# Mutations in a minibinder against a clostridial class II aldolase/adducin-like protein

Target, a class II aldolase/adducin-like protein from Clostridia: MDMDKKDMLERVAKAARRAYMKGFAAGSGGNVSIRIQGQVYISPSGSCLGDLTAEDMIMLEADGFVPPAGGPDYGGRRPSKEAGMHLACYRSRPDILCLFHLHSPYSIAVACRRQEDRGPAMGMPAYTPGYAMRVGRIPVVPYYRPGSRELAEAVSGVICRRDSLLLANHGMVAAGKSPEAVLAAAEEIEENAHLAILLGEQGIPLDEEQTEALFQAGGKV

Starting minibinder, 91 residues: SEADAEGRASALAYIREFERRDENPDGPEGPYIFSFFVAANLAFRLDDYDRMLRFAERMRERKYSGSQPEFYDRIRPELEELLAEARRRQQ

Backbone model:
């Protein structure tokens, strides 16, 4: 039991370090979490994902309560200030086991674009079949202060039907059943965002019919 | 399976807490508009279509309350898809 938990914590830490190496986070930006046997573990506040280890991961209380100032000793460290957002997602999606929040540059650039006058918006059109099949429709959540209850509720309201989303002027969220699957989704999101920015108005994305067919083929409606 | 049972228990716990919060919807613990959509989806996953339909109606009643009035309009097509699927399963 302790060995299996340590293996899972190392897997999420390794995936986070790989995300950092790919440029999906810088400095102390971004945070990752994993659910193991009903318990959520999250990266510490102020940590660099590039240096994250299994031992750095902080167990949150089972009901998602984060203790007030002066709470349990986390070895001198505090959970990410965005722990509330992660917990809200796990509550709205009992089937997900891993969640990455990243500050990757092209995803942020797309999330800084004008979002007015859209229905259940795709944050960007699909340029590749792999993105469409493996990620699906990713809405953009309006800006809310990082760490706020409002942000956590808005994100959970999207994650209840989607596996990934963009945060306006902030970053991305990707969720799934393993650290490796979540990292792969983050890679697809950032690659498609890179194409969206690079190609601008000159890009020719997949059309609506092609995109919907690929969403259905990947189970990503 | 044990994982399925845990998932269903977690969903039910969310729903019960949401119902408690919706007893005083204008109070400081009142649910945000997103919470109605989450609750409806969890009820749907539990095959509790009576609750699911009730939560969808509550969402419509509250659609422009609170701090994100535009959210309902953005999510409404997904809510309508969920409602349509629920009606098919009840037939």
């Amino acid at each position: 039991m302790d060995m299996d938990k340590k293996d899972m914590l190392e897997r999420v830490a390794k995936a986070a370090r790989r995300a950092y190496m790919k440029g999906f986070a810088a400095g102390s930006g971004g945070n990752v979490s994993i659910r193991i046997q009903g318990q959520v573990y999250i990266s510490p506040s102020g940590s660099c994902l590039g240096d994250l280890t299994a031992e750095d991961m902080i167990m949150l209380e089972a009901d998602g309560f984060v203790p007030p100032a002066g709470g349990p000793d986390y070895g001198g460290r505090r959970p990410s200030k965005e722990a509330g957002m992660h917990l809200a997602c796990y509550r709205s999606r009992p089937d997900i086991l891993c969640l990455f929040h990243l500050h990757s540059p092209y995803s942020i650039a797309v999330a800084c674009r004008r979002q007015e006058d859209r229905g259940p918006a795709m944050g960007m059109p699909a340029y590749t079949p792999g993105y469409a099949m493996r990620v699906g429709r990713i809405p953009v959540v309006p800006y809310y202060r990082p760490g706020s209850r409002e942000l956590a509720e808005a994100v959970s309201g999207v994650i209840c039907r989607r596996d990934s989303l963009l945060l306006a002027n902030h970053g991305m969220v990707a969720a799934g059943k393993s650290p490796e699957a979540v990292l792969a989704a983050a890679e697809e999101i950032e690659e498609n965002a890179h194409l969206a920015i690079l190609l601008g108005e000159q890009g020719i994305p997949l059309d609506e019919e092609q995109t919907e067919a690929l969403f259905q083929a990947g189970g990503k409606v | 399976s044990e994982a399925d049972a845990e998932g269903r228990a977690s969903a039910l716990a969310y729903i019960r807490e949401f119902e408690r919060r919706d007893e005083n919807p204008d109070g400081p613990e009142g649910p945000y508009i997103f919470s109605f959509f989450v609750a409806a989806n969890l009820a749907f996953r539990l095959d509790d279509y009576d609750r699911m339909l009730r939560f969808a109606e509550r969402m419509r009643e509250r659609k422009y309350s609170g701090s994100q009035p535009e959210f309902y309009d953005r999510i409404r097509p997904e809510l309508e898809e969920l409602l349509a699927e629920a009606r098919r399963r009840q037939q």

The site centres on the target helix running from Arg149 to Arg161, flanked by the Arg91 to Pro94 segment and by loops bearing Pro120 and Tyr144. The binder meets it mainly through helices 2 and 4. All mutations are in the binder, and residues cited with numbers of 88 or above are the target's.

Structures and effects on binding are computed, not measured, with each outcome reflecting how a structure prediction model rates the interface. Each variant is compared with its parent, the best design so far.

## Arginine in place of Val38 and Glu81

This pair of mutations is expected to reduce affinity. In the parent, Val38 of helix 2 rests against target Ser92 and Cys160, while Glu81 of helix 4 forms a salt bridge with Arg161. The variant cannot be placed reliably; crowding at 38 and charge repulsion at 81 are both plausible causes.

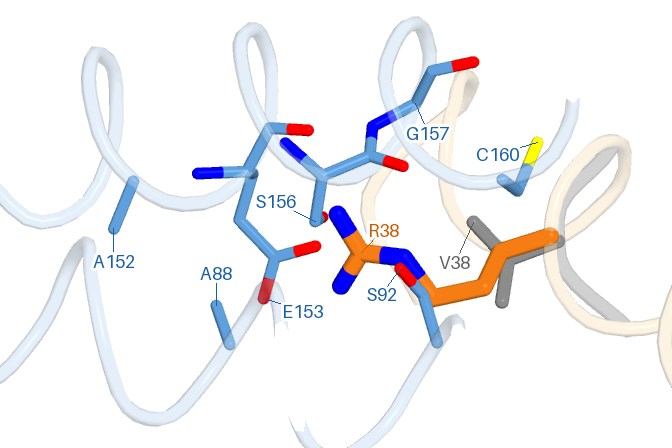
Arginine (orange) in place of Val38 (gray), overlaid on the parent's pose, with target Ser92, Ser156 and Cys160 in blue. Each close-up shows one of several predicted models, with close polar atoms joined by dashes; the text follows the consensus of the predictions, so the two can differ.

## Leucine in place of Ala11, asparagine in place of Leu42

The variant is about level with the parent by the score and is not retained. Leu11 in helix 1 settles against target Pro94, which alanine only grazes, while Asn42 in helix 2 gives up its predecessor's contact with that proline. Binder Asn41 gains a hydrogen bond to the Cys160 backbone, and Glu81 loses its salt bridge. These changes may cancel.

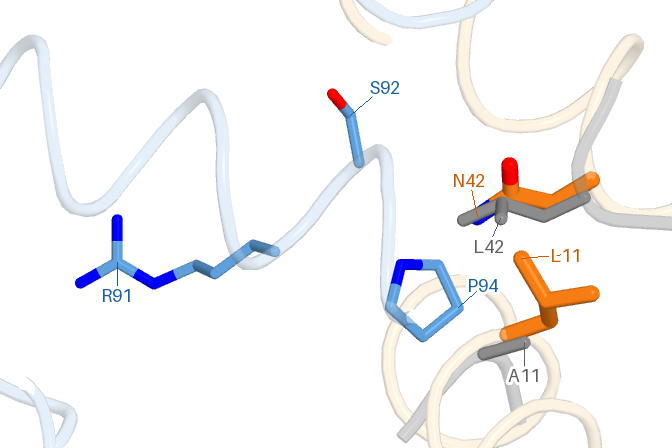
Leucine in place of Ala11 and asparagine in place of Leu42, with target Arg91, Ser92 and Pro94.

## Phenylalanine in place of Val38, alanine in place of Gln68

By the score, this variant is inferior. Its binding mode is uncertain, but the ring may be too large for the space beside target Ser92 and Cys160, and alanine cannot reproduce the side-chain hydrogen bond from loop residue Gln68 to Tyr144.

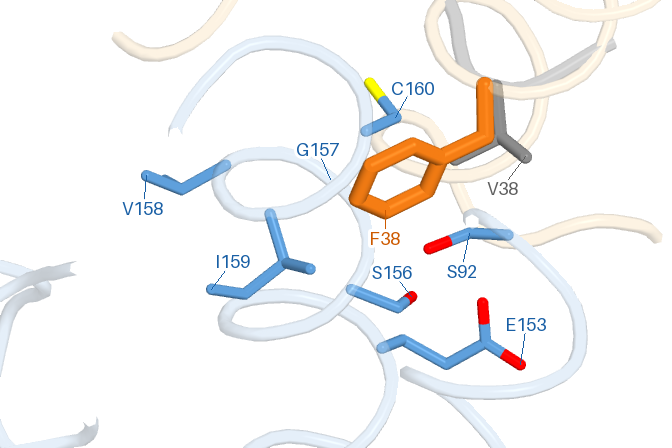
Phenylalanine in place of Val38, overlaid on the parent's pose, with target Ser92, Gly157 and Cys160.

## Aspartate in place of Glu78

Reduced affinity is expected. Glu78 in helix 4 pairs with target Arg161 and Arg162. Aspartate keeps the charge but is one methylene shorter, which may weaken that pairing in this parent, although no dependable model of the complex confirms it.

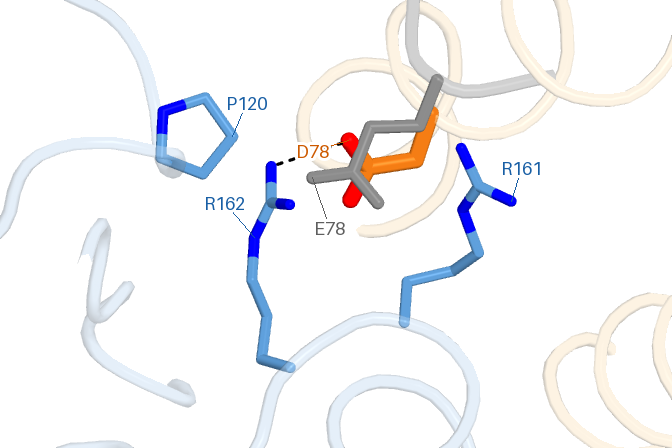
Aspartate in place of Glu78, with target Pro120, Arg161 and Arg162.

## Asparagine in place of Phe34, glutamine in place of Glu81

The combination scores as inferior to the parent. Phe34 in helix 2 lies against target Glu153 and Ala154, and Glu81 pairs with Arg161. The mutations remove a nonpolar surface and a complementary charge; either could matter, and the variant's placement is unresolved.

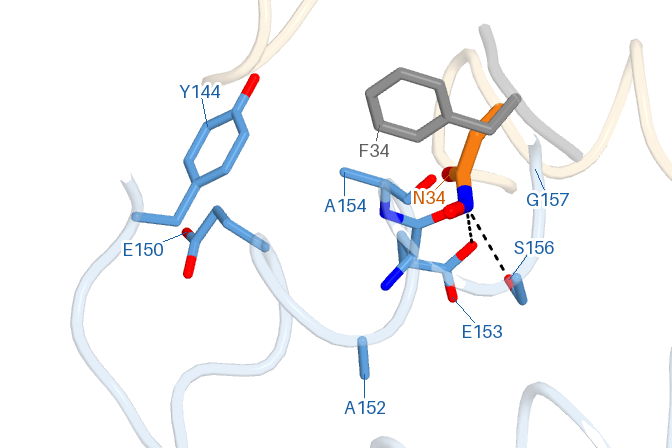
Asparagine in place of Phe34, with target Glu150, Glu153 and Ala154.

## Arginine in place of Gln68, lysine in place of Glu78

These mutations are predicted to reduce affinity. Gln68 hydrogen-bonds to target Tyr144 in the parent, and Glu78 faces Arg161 and Arg162. Lysine would probably repel those arginines, but the model yields no trustworthy arrangement to inspect.

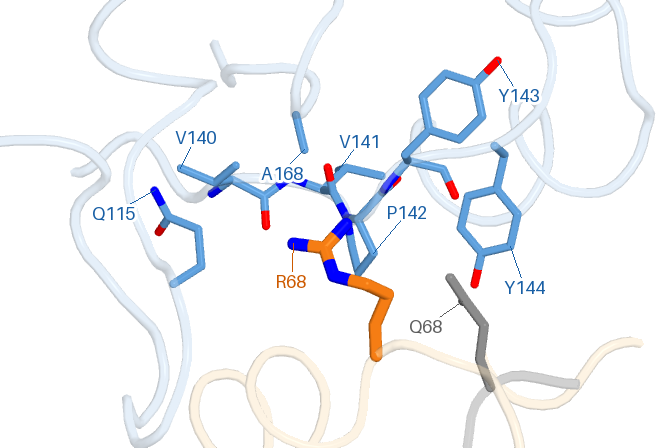
Arginine in place of Gln68, overlaid on the parent's pose, with target Pro142, Tyr143 and Tyr144.

## Phenylalanine in place of Arg45, glycine in place of Leu82

The result is inferior by the score. Arg45 in helix 2 sits near the like charge of target Arg93, and Leu82 only brushes Arg161. Any relief of repulsion may be outweighed by glycine destabilising helix 4, though the new contacts cannot be assigned with confidence.

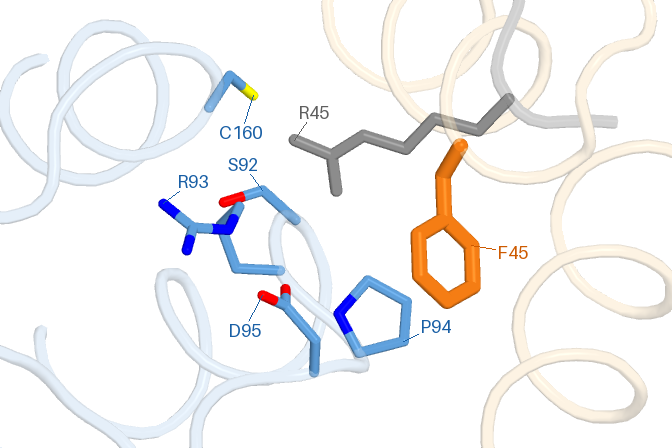
Phenylalanine in place of Arg45, with target Arg93, Pro94 and Asp95.

## Phenylalanine in place of Arg74

This mutation is expected to enhance affinity greatly, and the variant becomes the parent. Arg74 in helix 4 merely skims the target loops, whereas phenylalanine nestles against Pro120, Val141, Pro142 and Val158. This nonpolar patch probably suits an aromatic ring much better than a charged group. Binder Ile75 also gains contact with Val158, Gln68 replaces Tyr32 against Glu150, and Arg21 no longer lies close to Arg149.

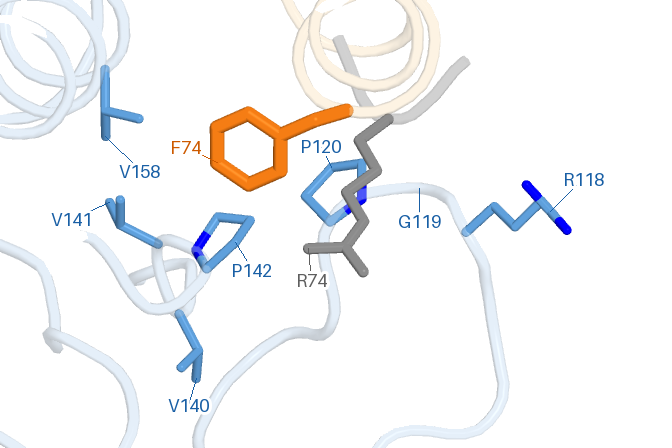
Phenylalanine in place of Arg74, with target Pro120, Val141, Pro142 and Val158.

## Aspartate in place of Asn41 and Glu81

A large reduction in affinity is predicted. Asp41 in helix 2 keeps the contact with target Cys160 and forms a salt bridge with Arg161. Asp81, however, scarcely reaches Arg161, whereas Glu81 in this parent pairs with both Arg161 and Arg162. Losing those bridges may be the greater cost, but this variant does not separate the mutations.

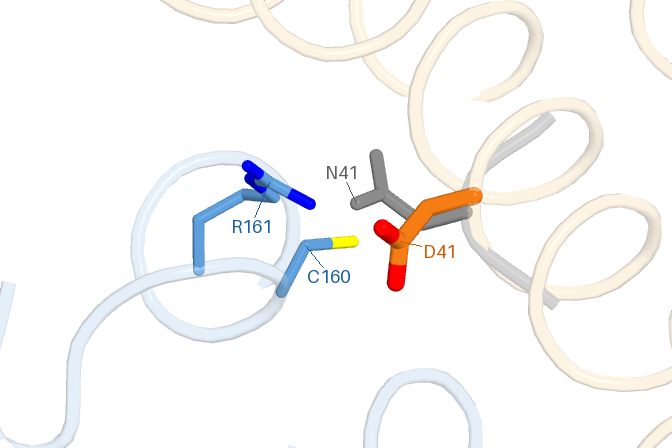
Aspartate in place of Asn41, with target Cys160 and Arg161.

## Isoleucine in place of Phe18, alanine in place of Phe34

The variant is far superior by the score, and both mutations are carried forward. Position 18 in helix 1 has no persistent target contact before or after, and Ala34 touches Glu153 as phenylalanine does. Binder Ser35 gains a hydrogen bond to Glu153 and Tyr32 returns to Glu150, while Arg45 loses a salt bridge with Asp95. Smaller side chains may let helix 2 seat better, but the contacts do not explain so large a gain.

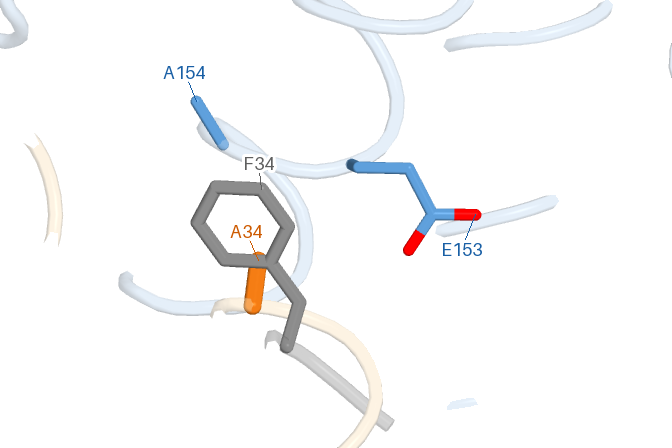
Alanine in place of Phe34, with target Glu153 and Ala154.

## Tyrosine in place of Phe71

Predicted affinity is essentially unchanged, and the parent stays. Either ring at this helix 4 position lies on target Ala154, and tyrosine adds a hydrogen bond to its backbone. That gain may be offset because binder Asn41 loses its hydrogen bond to Arg161 and Phe37 its contact with Cys160.

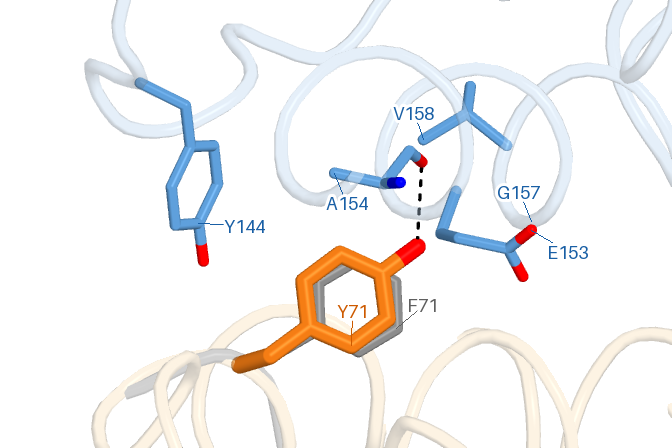
Tyrosine in place of Phe71, with target Tyr144, Ala154 and Val158.

## Leucine in place of Ala3, aspartate in place of Glu78

Together these mutations are expected to enhance affinity, giving a new parent. Leu3 in the N-terminal loop reaches target Pro94, where alanine makes no lasting contact. Asp78 keeps the salt bridge with Arg162 but only rests against Arg161, and binder Arg45 regains its bridge to Asp95. Since Asp78 alone is unfavorable in the starting design, Leu3 may supply the benefit, although the background has also changed.

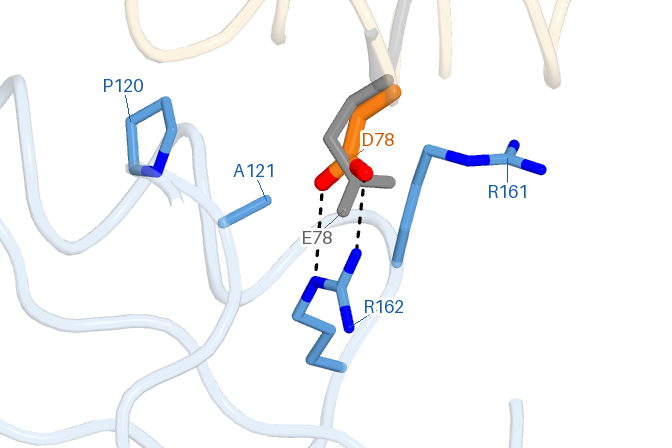
Aspartate in place of Glu78, with target Pro120, Arg161 and Arg162.

## Valine in place of Ser10 and Phe74

The score ranks this variant as inferior. Position 10 in helix 1 stays at the fringe of the interface, near target Pro94. Val74 retains Pro139 and Pro142 but loses the ring's contacts with Pro120, Val140, Val141 and Val158, suggesting that it is too small for the patch. Binder Ser67 also loses its hydrogen bond to Glu150.

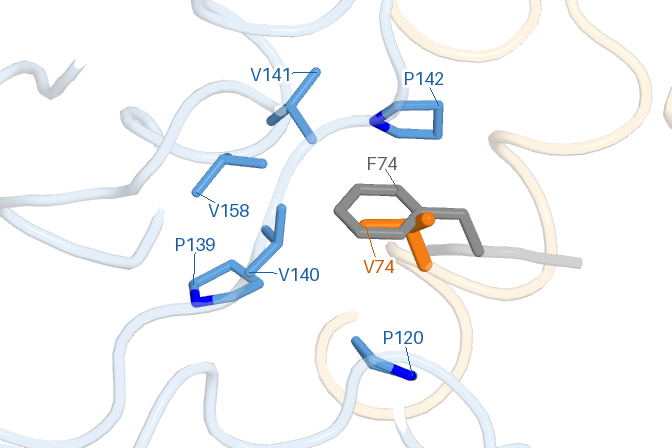
Valine in place of Phe74, with target Pro120, Pro139, Pro142 and Val158.

## Tyrosine in place of Val38

This single mutation is expected to reduce affinity sharply. Valine fits against target Ser92, Ser156 and Cys160; tyrosine keeps these neighbours, adds Gly157 and hydrogen-bonds to Glu153. The added contacts do not account for the loss. A bulky ring may strain the close approach of helix 2, consistent with the variants carrying arginine or phenylalanine here.

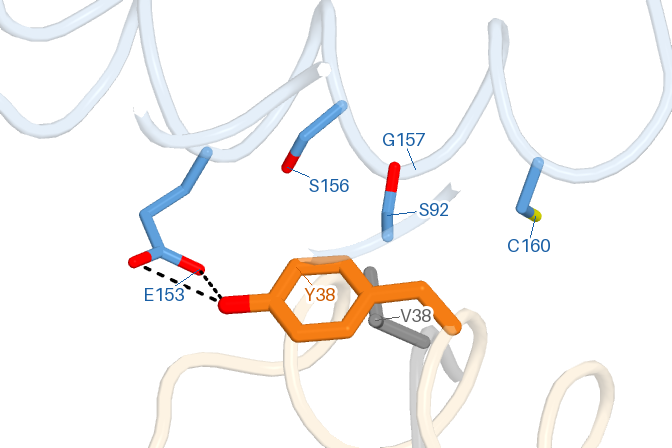
Tyrosine in place of Val38, with target Ser92, Glu153, Ser156 and Cys160.

## Aspartate in place of Asn41

Variant and parent are comparable by the score, so asparagine is kept. A salt bridge replaces the hydrogen bond to target Arg161, and contact with Cys160 persists. This apparently even exchange points to Asp81 as the likelier liability in the earlier double mutation, albeit in a different parent.

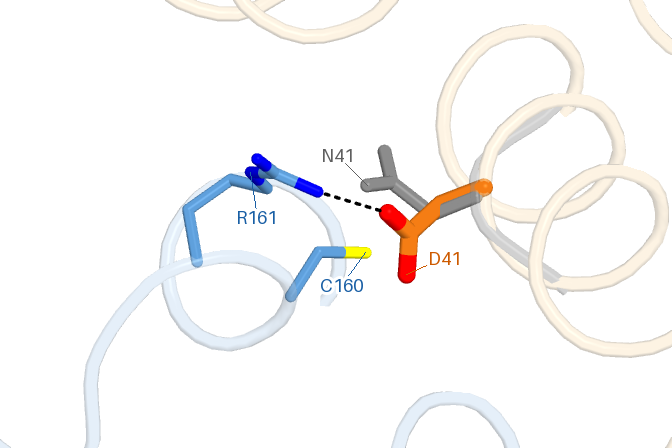
Aspartate in place of Asn41, with target Cys160 and Arg161.

## Phenylalanine in place of Val38, leucine in place of Phe74

This pair is far inferior by the score. Phe38 touches target Arg91 instead of Ser156, while Leu74 gains Ala121 but loses Pro120, Val140, Pro142 and Val158. Along helix 2, the links from Asn41 to Arg161 (a hydrogen bond), Leu42 to Pro94 and Arg45 to Asp95 disappear. Excess bulk at 38 and poorer coverage at 74 may both contribute.

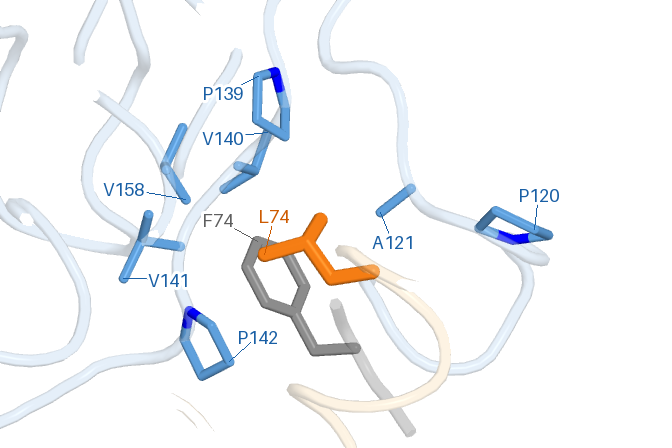
Leucine in place of Phe74, with target Ala121, Pro139 and Val141.

## Aspartate in place of Glu85

No appreciable change in affinity is expected, and the parent is retained. Either acid at this helix 4 position forms a salt bridge with target Arg161, so side-chain length appears to matter little here.

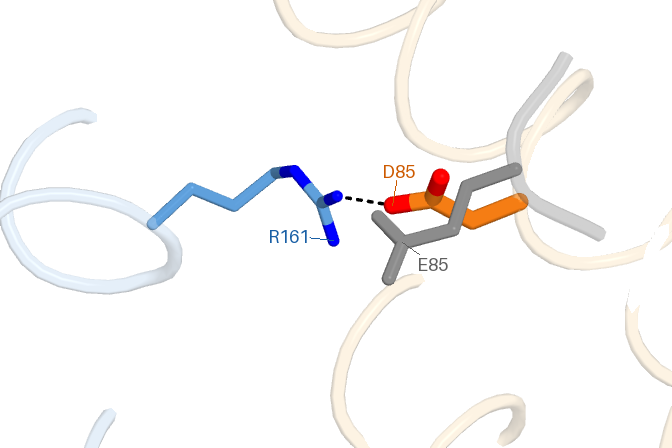
Aspartate in place of Glu85, with target Arg161.

## The final design and the target's preferences

Highest-ranked sequence: SELDAEGRASALAYIREIERRDENPDGPEGPYIASFFVAANLAFRLDDYDRMLRFAERMRERKYSGSQPEFYDFIRPDLEELLAEARRRQQ

This design carries Leu3, Ile18, Ala34, Phe74 and Asp78. It is far superior to the start by the score, and its interface is predicted with confidence.

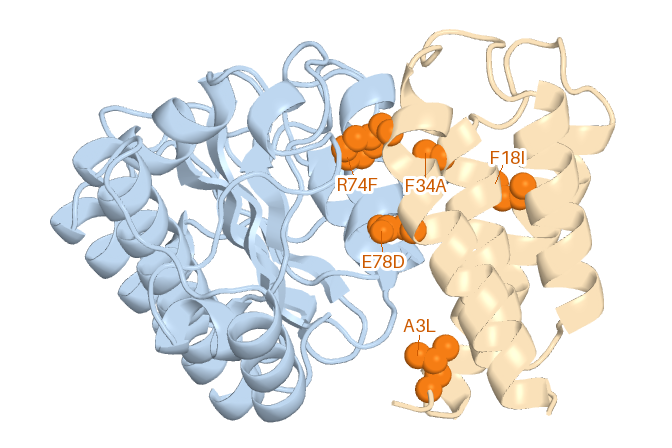
The final complex, with the target in pale blue, the binder in pale orange and side chains that differ from the start as orange spheres.

The predictions most clearly favor phenylalanine at binder position 74, covering target Pro120, Pro139 to Pro142 and Val158. On helix 2 they favor a compact valine at 38, with Ser35 hydrogen-bonding to Glu153 and either asparagine or aspartate at 41 engaging Arg161. Ala34 is supported only together with Ile18, and Leu3 against Pro94 only together with Asp78.

Acidic residues on helix 4 complement target Arg161 and Arg162. Either acid serves at 85, the choice at 78 may depend on context, and glutamate appears safest at 81. The predictions argue against large side chains at 38 and, on evidence from paired mutations, against smaller aliphatic residues at 74 and positive charges at 78 or 81.